A nanobody against a grass S1 nuclease

The surface this nanobody covered was mostly helical, with some loop, and mixed aromatic side chains with charged ones, many of them acidic. It belonged to a protein from the grass family annotated as Aspergillus nuclease S1. All structures and binding outcomes here were computed, and none was measured.

Target: MHDKLSFTGDCHDTKGNKDVCVVGAINNYTAALEDPSSPYDRTESLMFLAHFVGDVHQPLHCGHVDDLGGNTIKLRWYRRKSNLHHVWDSDVITQAMKDFYNRDQDTMIEAIQRNITEEWSSEEKQWEACGSQTKITCAEKYAKESALLACDAYEGVEEGDTLRDEYYFRALPVVEKRIAQGGVRLAVILNQIFSGKNSRLQSM

Starting nanobody: EVQLVESGGGLVQTGDSLRLSCAASGSLFNAKQMAWFRQAPGKQRELVARVLGDGNIKYADFAKVRFTISRDTAKQTVYLQMSSLRPEDTAVYYCAVVKNSRSYWGQGTQVTVSS

Numbering runs sequentially along each chain, without an antibody scheme. Mutations always refer to the nanobody, and each design was made from and compared with the best so far, called the parent.

Initially, the nanobody's Ala35, Phe37, Ala96 and Val98 gathered around target Phe169. Its framework also met target Arg164, Asp165 and Glu166, while Lys58 in CDR2 lay against target Phe100 and Arg102 in CDR3 formed a salt bridge with target Asp152.

With p.Asp54Asn/p.Val98Arg/p.Ser103Asp, predicted affinity decreased sharply. In the parent, Asp54 had grazed target Asn115, Ser103 had grazed target Arg170, and Val98 had rested on target Phe169. The mutant could not be placed reliably. A long, charged arginine may have fitted poorly where valine met the ring, but the mutations were not tested separately on this parent.

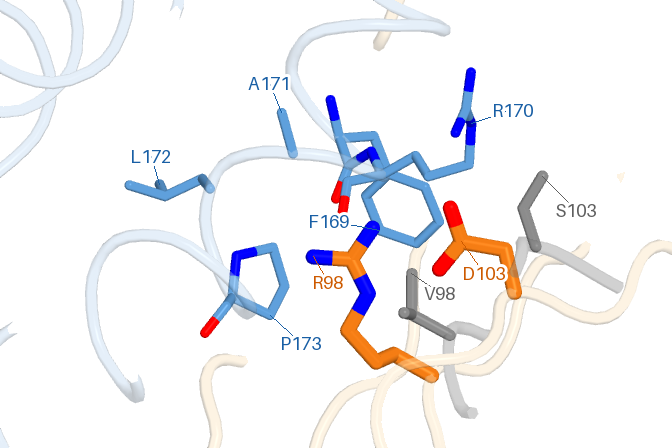
p.Val98Arg/p.Ser103Asp on the parent's pose near target Phe169, Arg170 and Pro173, with old side chains gray, new ones orange and target residues blue. Here and below, any dashes link polar atoms that lie close in one sampled model; the text follows the consensus of the predictions, so the two can differ.

The pair p.Gly53Leu/p.Ser103Gly was expected to hurt binding badly. Gly53 and Ser103 had only brushed target Glu119 and Arg170, respectively, and the mutant had no dependable pose. Such faint contacts did not explain the size of the loss.

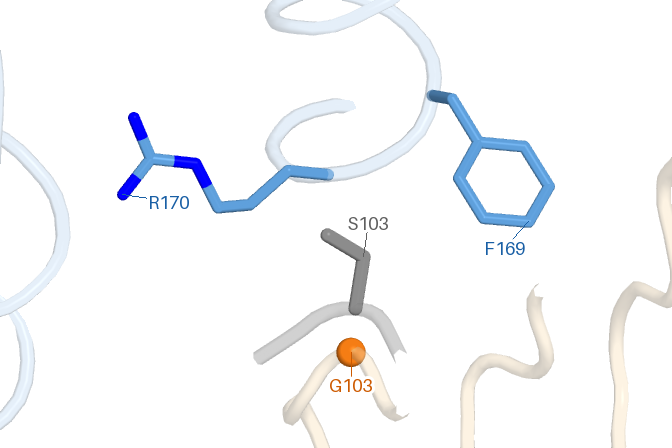
p.Ser103Gly beside target Phe169 and Arg170.

On its own, p.Gly53Ala gave a large predicted loss. Alanine did not keep glycine's light touch on target Glu119, and the nanobody shifted. Its Gln33 and Trp105 reached target Phe169, but Gln44 and Leu47 lost their hydrogen bonds to target Arg164 and Asp165. Why one methyl group moved so much was unclear.

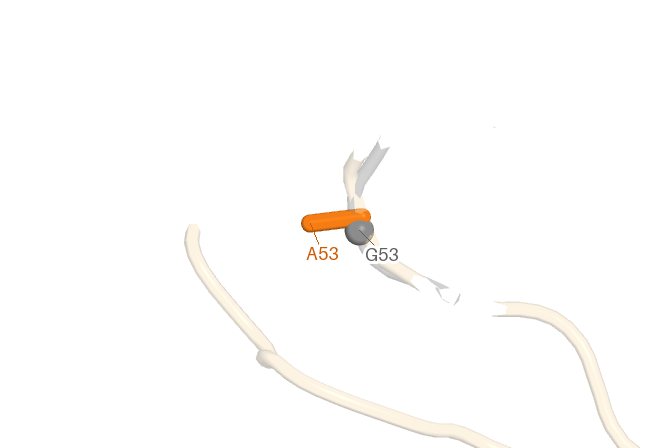
p.Gly53Ala with the parent laid onto the new pose and no target residue close enough to draw.

The modelled interface deteriorated severely with p.Ala96Gln/p.Ser101Arg. Ala96 had sat against target Phe169 and Ser101 against target Asp152, and no convincing pose remained. Arginine might seem a natural partner for aspartate, but both replacements were much larger, and either could have crowded the interface.

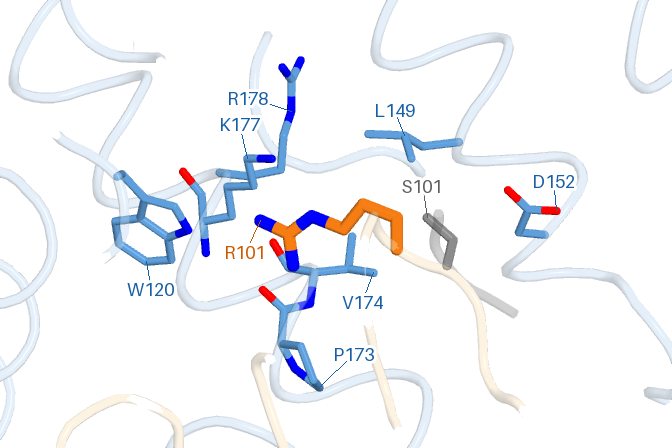
p.Ser101Arg on the parent's pose, near target Leu149, Asp152, Lys177 and Arg178.

Next, p.Gly53Ser/p.Ala96Ser was predicted to impair binding greatly. The parent's contacts here had been with target Glu119, faintly, and Phe169; the mutant's position was uncertain. A hydroxyl at 96 may have suited the ring less than a plain methyl, although the change at 53 could also have been responsible.

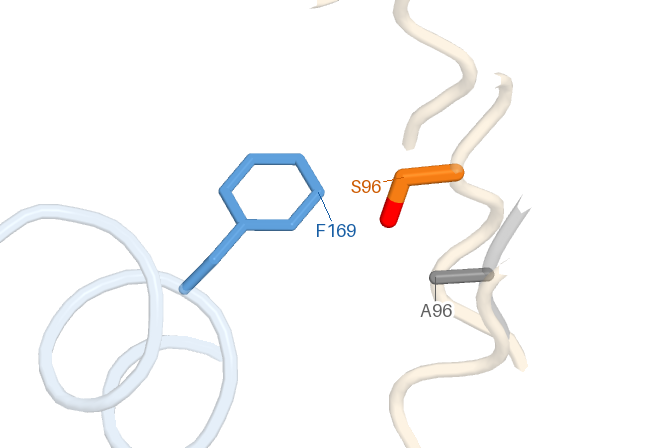
p.Ala96Ser beside target Phe169.

For p.Gln33Glu/p.Ser103Gln, predicted affinity decreased. Gln33 had skimmed target Glu119 and Pro173, and Ser103 target Arg170. In a shifted pose, both new side chains met target Phe169, and Gln103 also lay against Arg170. Nanobody Lys32 gained a salt bridge to target Glu176, but Ser101 and Arg102 let go of target Asp152. The new contacts apparently did not make up for the old.

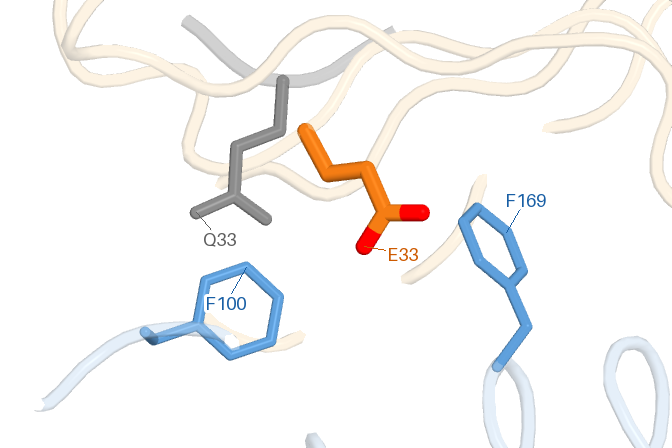
p.Gln33Glu near target Phe100 and Phe169, with the parent laid onto the new pose.

The single mutation p.Lys58Asn brought a predicted gain and became the parent. Lysine had touched target Phe100 and hydrogen-bonded to its backbone; the shorter, neutral asparagine kept only the packing. As the nanobody moved, its Gln33 settled on target Phe169 and hydrogen-bonded to that backbone, and its Arg45 met target Asp165. The hydrogen bonds from nanobody Gln44 and Leu47 were lost. The benefit probably came from this resettling as a whole.

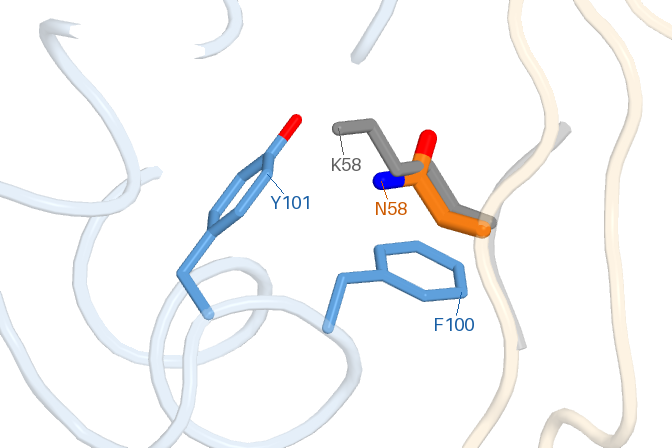
p.Lys58Asn beside target Phe100 and Tyr101, with the parent laid onto the new pose.

A large predicted loss followed p.Ala35Asn/p.Leu52Phe. Ala35 had lain against target Phe169, while Leu52 had been just within reach of target Asn115, Glu119 and Glu176. No reliable pose emerged. A polar amide beside Phe169 was a plausible cause, as was the added bulk at 52.

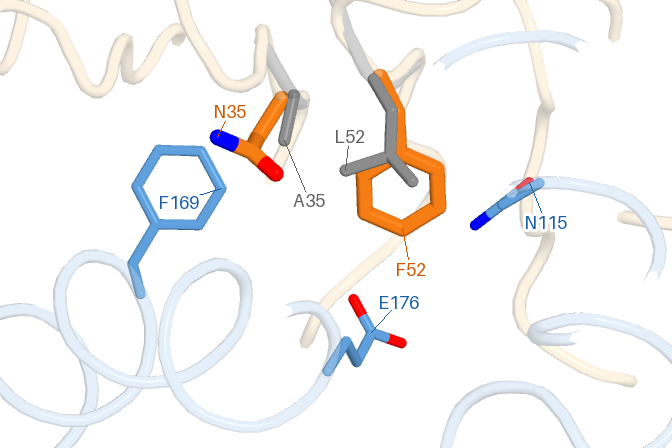
p.Leu52Phe/p.Ala35Asn on the parent's pose, near target Asn115, Phe169 and Glu176.

The modelled interface improved with p.Arg102Ser/p.Ser103Asp, and both mutations were carried forward. In this parent Arg102 no longer had a steady partner, and serine found none either. Ser103 had hydrogen-bonded to the backbone of target Glu166, whereas Asp103 lay against target Phe169 and Arg170. The pose shifted, restoring the bond from nanobody Gln44 to target Arg164 and breaking the salt bridge from nanobody Arg45 to target Asp165. An acid beside Arg170 made chemical sense, but its share of the gain was unknown. It had also appeared in the first design, with different companions and the opposite outcome.

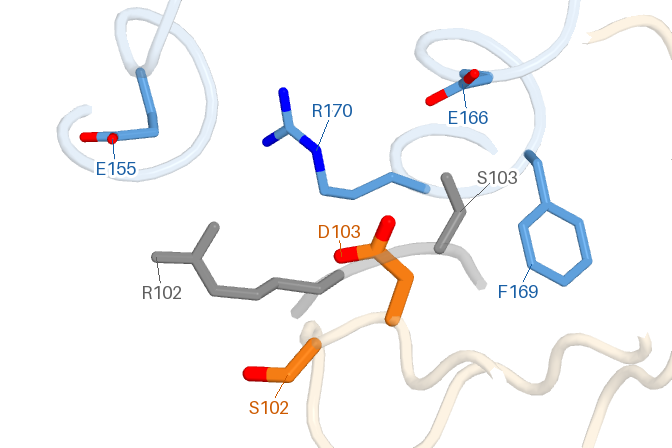
p.Arg102Ser/p.Ser103Asp near target Glu166, Phe169 and Arg170.

Introducing p.Asn56Trp was expected to hurt. Asparagine had hardly reached target Phe100 and Tyr101, while tryptophan spread across target Ala111, Ile112, Asn115, Trp120 and Glu176. The nanobody moved, regaining the Arg45 salt bridge but giving up framework contacts with target Arg164 and Glu166. The large ring may have been awkward to accommodate, and its broader contact did not make a better design.

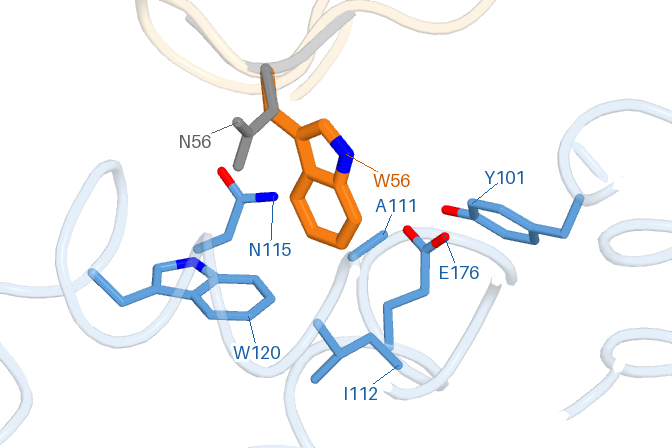
p.Asn56Trp among target Ile112, Asn115, Trp120 and Glu176, with the parent laid onto the new pose.

Predicted affinity also decreased with p.Ser101Ile. Serine had lightly touched target Leu149, Asp152, Arg170 and Val174, and isoleucine brushed only Leu149, although nanobody Trp105 gained contact with target Phe169. This partly charged spot may have preferred a small polar side chain.

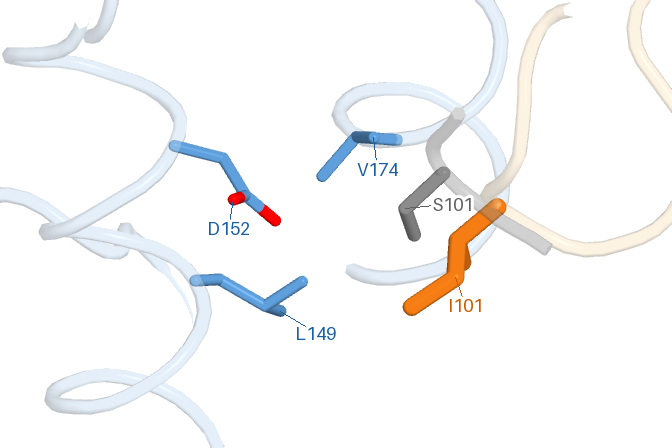
p.Ser101Ile near target Leu149, Asp152 and Val174.

The combination p.Gly53Asn/p.Asn56Val/p.Asn100Gly was predicted to improve binding and became the parent. Val56 nestled against target Asn115, Glu119 and Trp120, replacing asparagine's marginal contacts. Asn53 lost glycine's faint touch on Glu119, and position 100 had no steady partner before or after. In the shifted pose, nanobody Arg45 formed its salt bridge with target Asp165 and Leu47 reached target Asp99.

A compact hydrophobic group beside Trp120 was a plausible benefit, though it was not isolated. Tryptophan at 56 had traded away the same framework contacts with Arg164 and Glu166, so that trade alone could not explain either result. Glycine at 53 was evidently not essential in this setting.

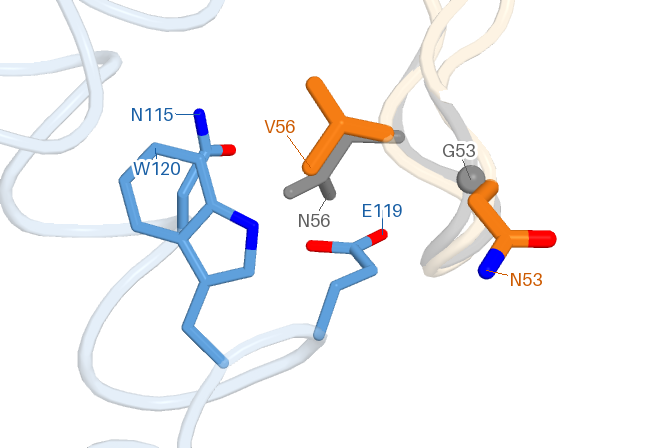
p.Gly53Asn/p.Asn56Val near target Asn115, Glu119 and Trp120, with the parent laid onto the new pose.

Alone, p.Asp54Asn produced a predicted loss. In this parent, Asp54 packed against and hydrogen-bonded to target Trp120 and formed a salt bridge with target Lys177, despite the like charge of target Glu123 nearby. Asparagine touched Glu119 and Trp120 but made neither bond. Nanobody Val56 also left Trp120, while Ser101 gained a hydrogen bond to target Asp152. Since the two side chains are similar in size, the carboxylate probably mattered.

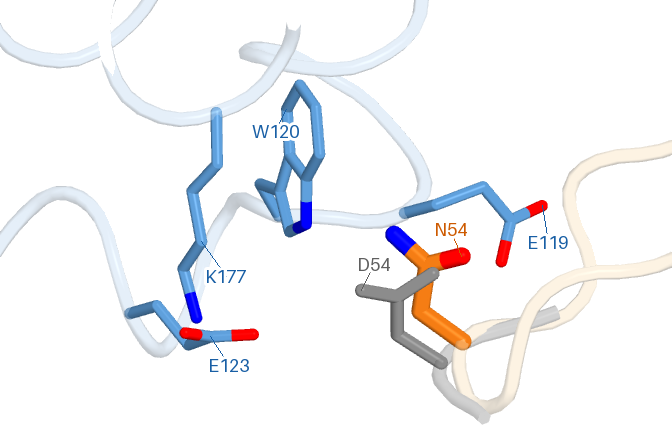
p.Asp54Asn among target Glu119, Trp120, Glu123 and Lys177.

With p.Asp54Ser/p.Asn58Lys/p.Asp103Ala, the modelled interface deteriorated markedly. Ser54 had no stable contact, and Lys58 only grazed target Phe100, where asparagine had packed. Asp103 had lain against target Glu166 and formed a salt bridge with Arg170, but alanine merely brushed Phe169. Nanobody Val56 also slipped off target Asn115 and Trp120. Removing both acids probably contributed, though the blame could not be divided.

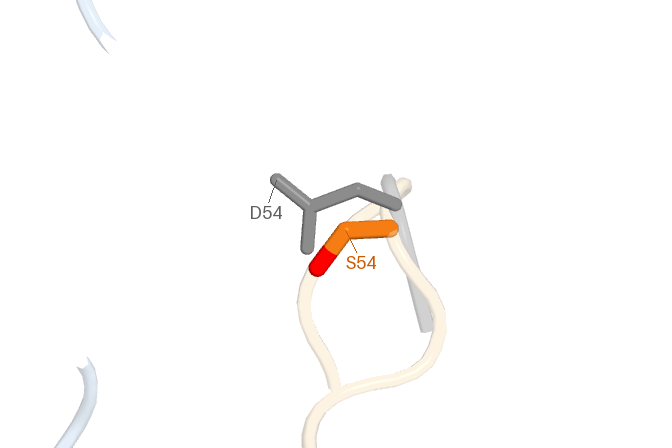
p.Asp54Ser with the parent laid onto the new pose and no target residue close enough to draw.

The mutations p.Gln33Met/p.Asp54Gly were expected to hurt substantially. Gln33 had touched target Phe169 and Pro173 and hydrogen-bonded to the Phe169 backbone. Methionine lay among target Phe100, Tyr168 and Phe169, but lacked the amide for that bond. Gly54 kept none of aspartate's contacts, and nanobody Val56 again left target Asn115 and Trp120. Added hydrophobic contact apparently could not offset these losses.

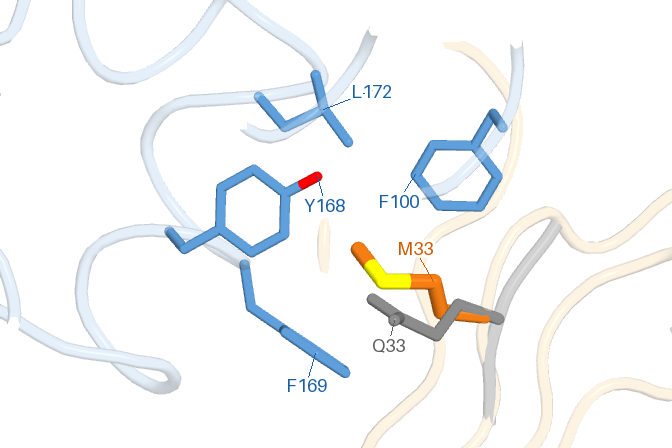
p.Gln33Met near target Phe100, Tyr168 and Phe169, with the parent laid onto the new pose.

The best design overall carried p.Gly53Asn/p.Asn56Val/p.Lys58Asn/p.Asn100Gly/p.Arg102Ser/p.Ser103Asp. It was predicted to bind far better than the starting nanobody, with a confidently modelled interface.

Final nanobody: EVQLVESGGGLVQTGDSLRLSCAASGSLFNAKQMAWFRQAPGKQRELVARVLNDGVINYADFAKVRFTISRDTAKQTVYLQMSSLRPEDTAVYYCAVVKGSSDYWGQGTQVTVSS

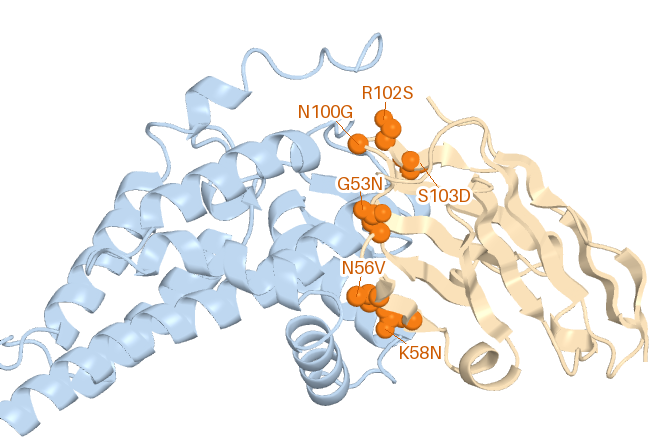
The final complex, with the target pale blue, the nanobody pale orange and side chains that differ from the start as orange spheres.

For this target, the predictions favored a snug, largely nonpolar cradle for Phe169, built from nanobody Ala35, Phe37, Ala96, Val98 and Trp105, with Gln33 bonding to the target backbone. Target Phe100 was covered by nanobody Leu47, Arg50 and Asn58, and asparagine did better than lysine at 58. Near target Trp120, the favored design had a compact valine at 56 and an aspartate at 54 that also reached target Lys177. Complementary charges completed the interface: nanobody Arg45 with target Asp165 and Glu166, nanobody Arg50 with target Glu176, and nanobody Asp103 with target Arg170. A small serine at 101 suited the area around target Asp152.

Single mutations argued against removing the acid at 54, placing tryptophan at 56 or isoleucine at 101, and putting alanine at 53 in the starting nanobody. Larger or more polar residues at 35, 96 and 98 also looked risky, as did replacing Gln33, though that evidence came only from combinations.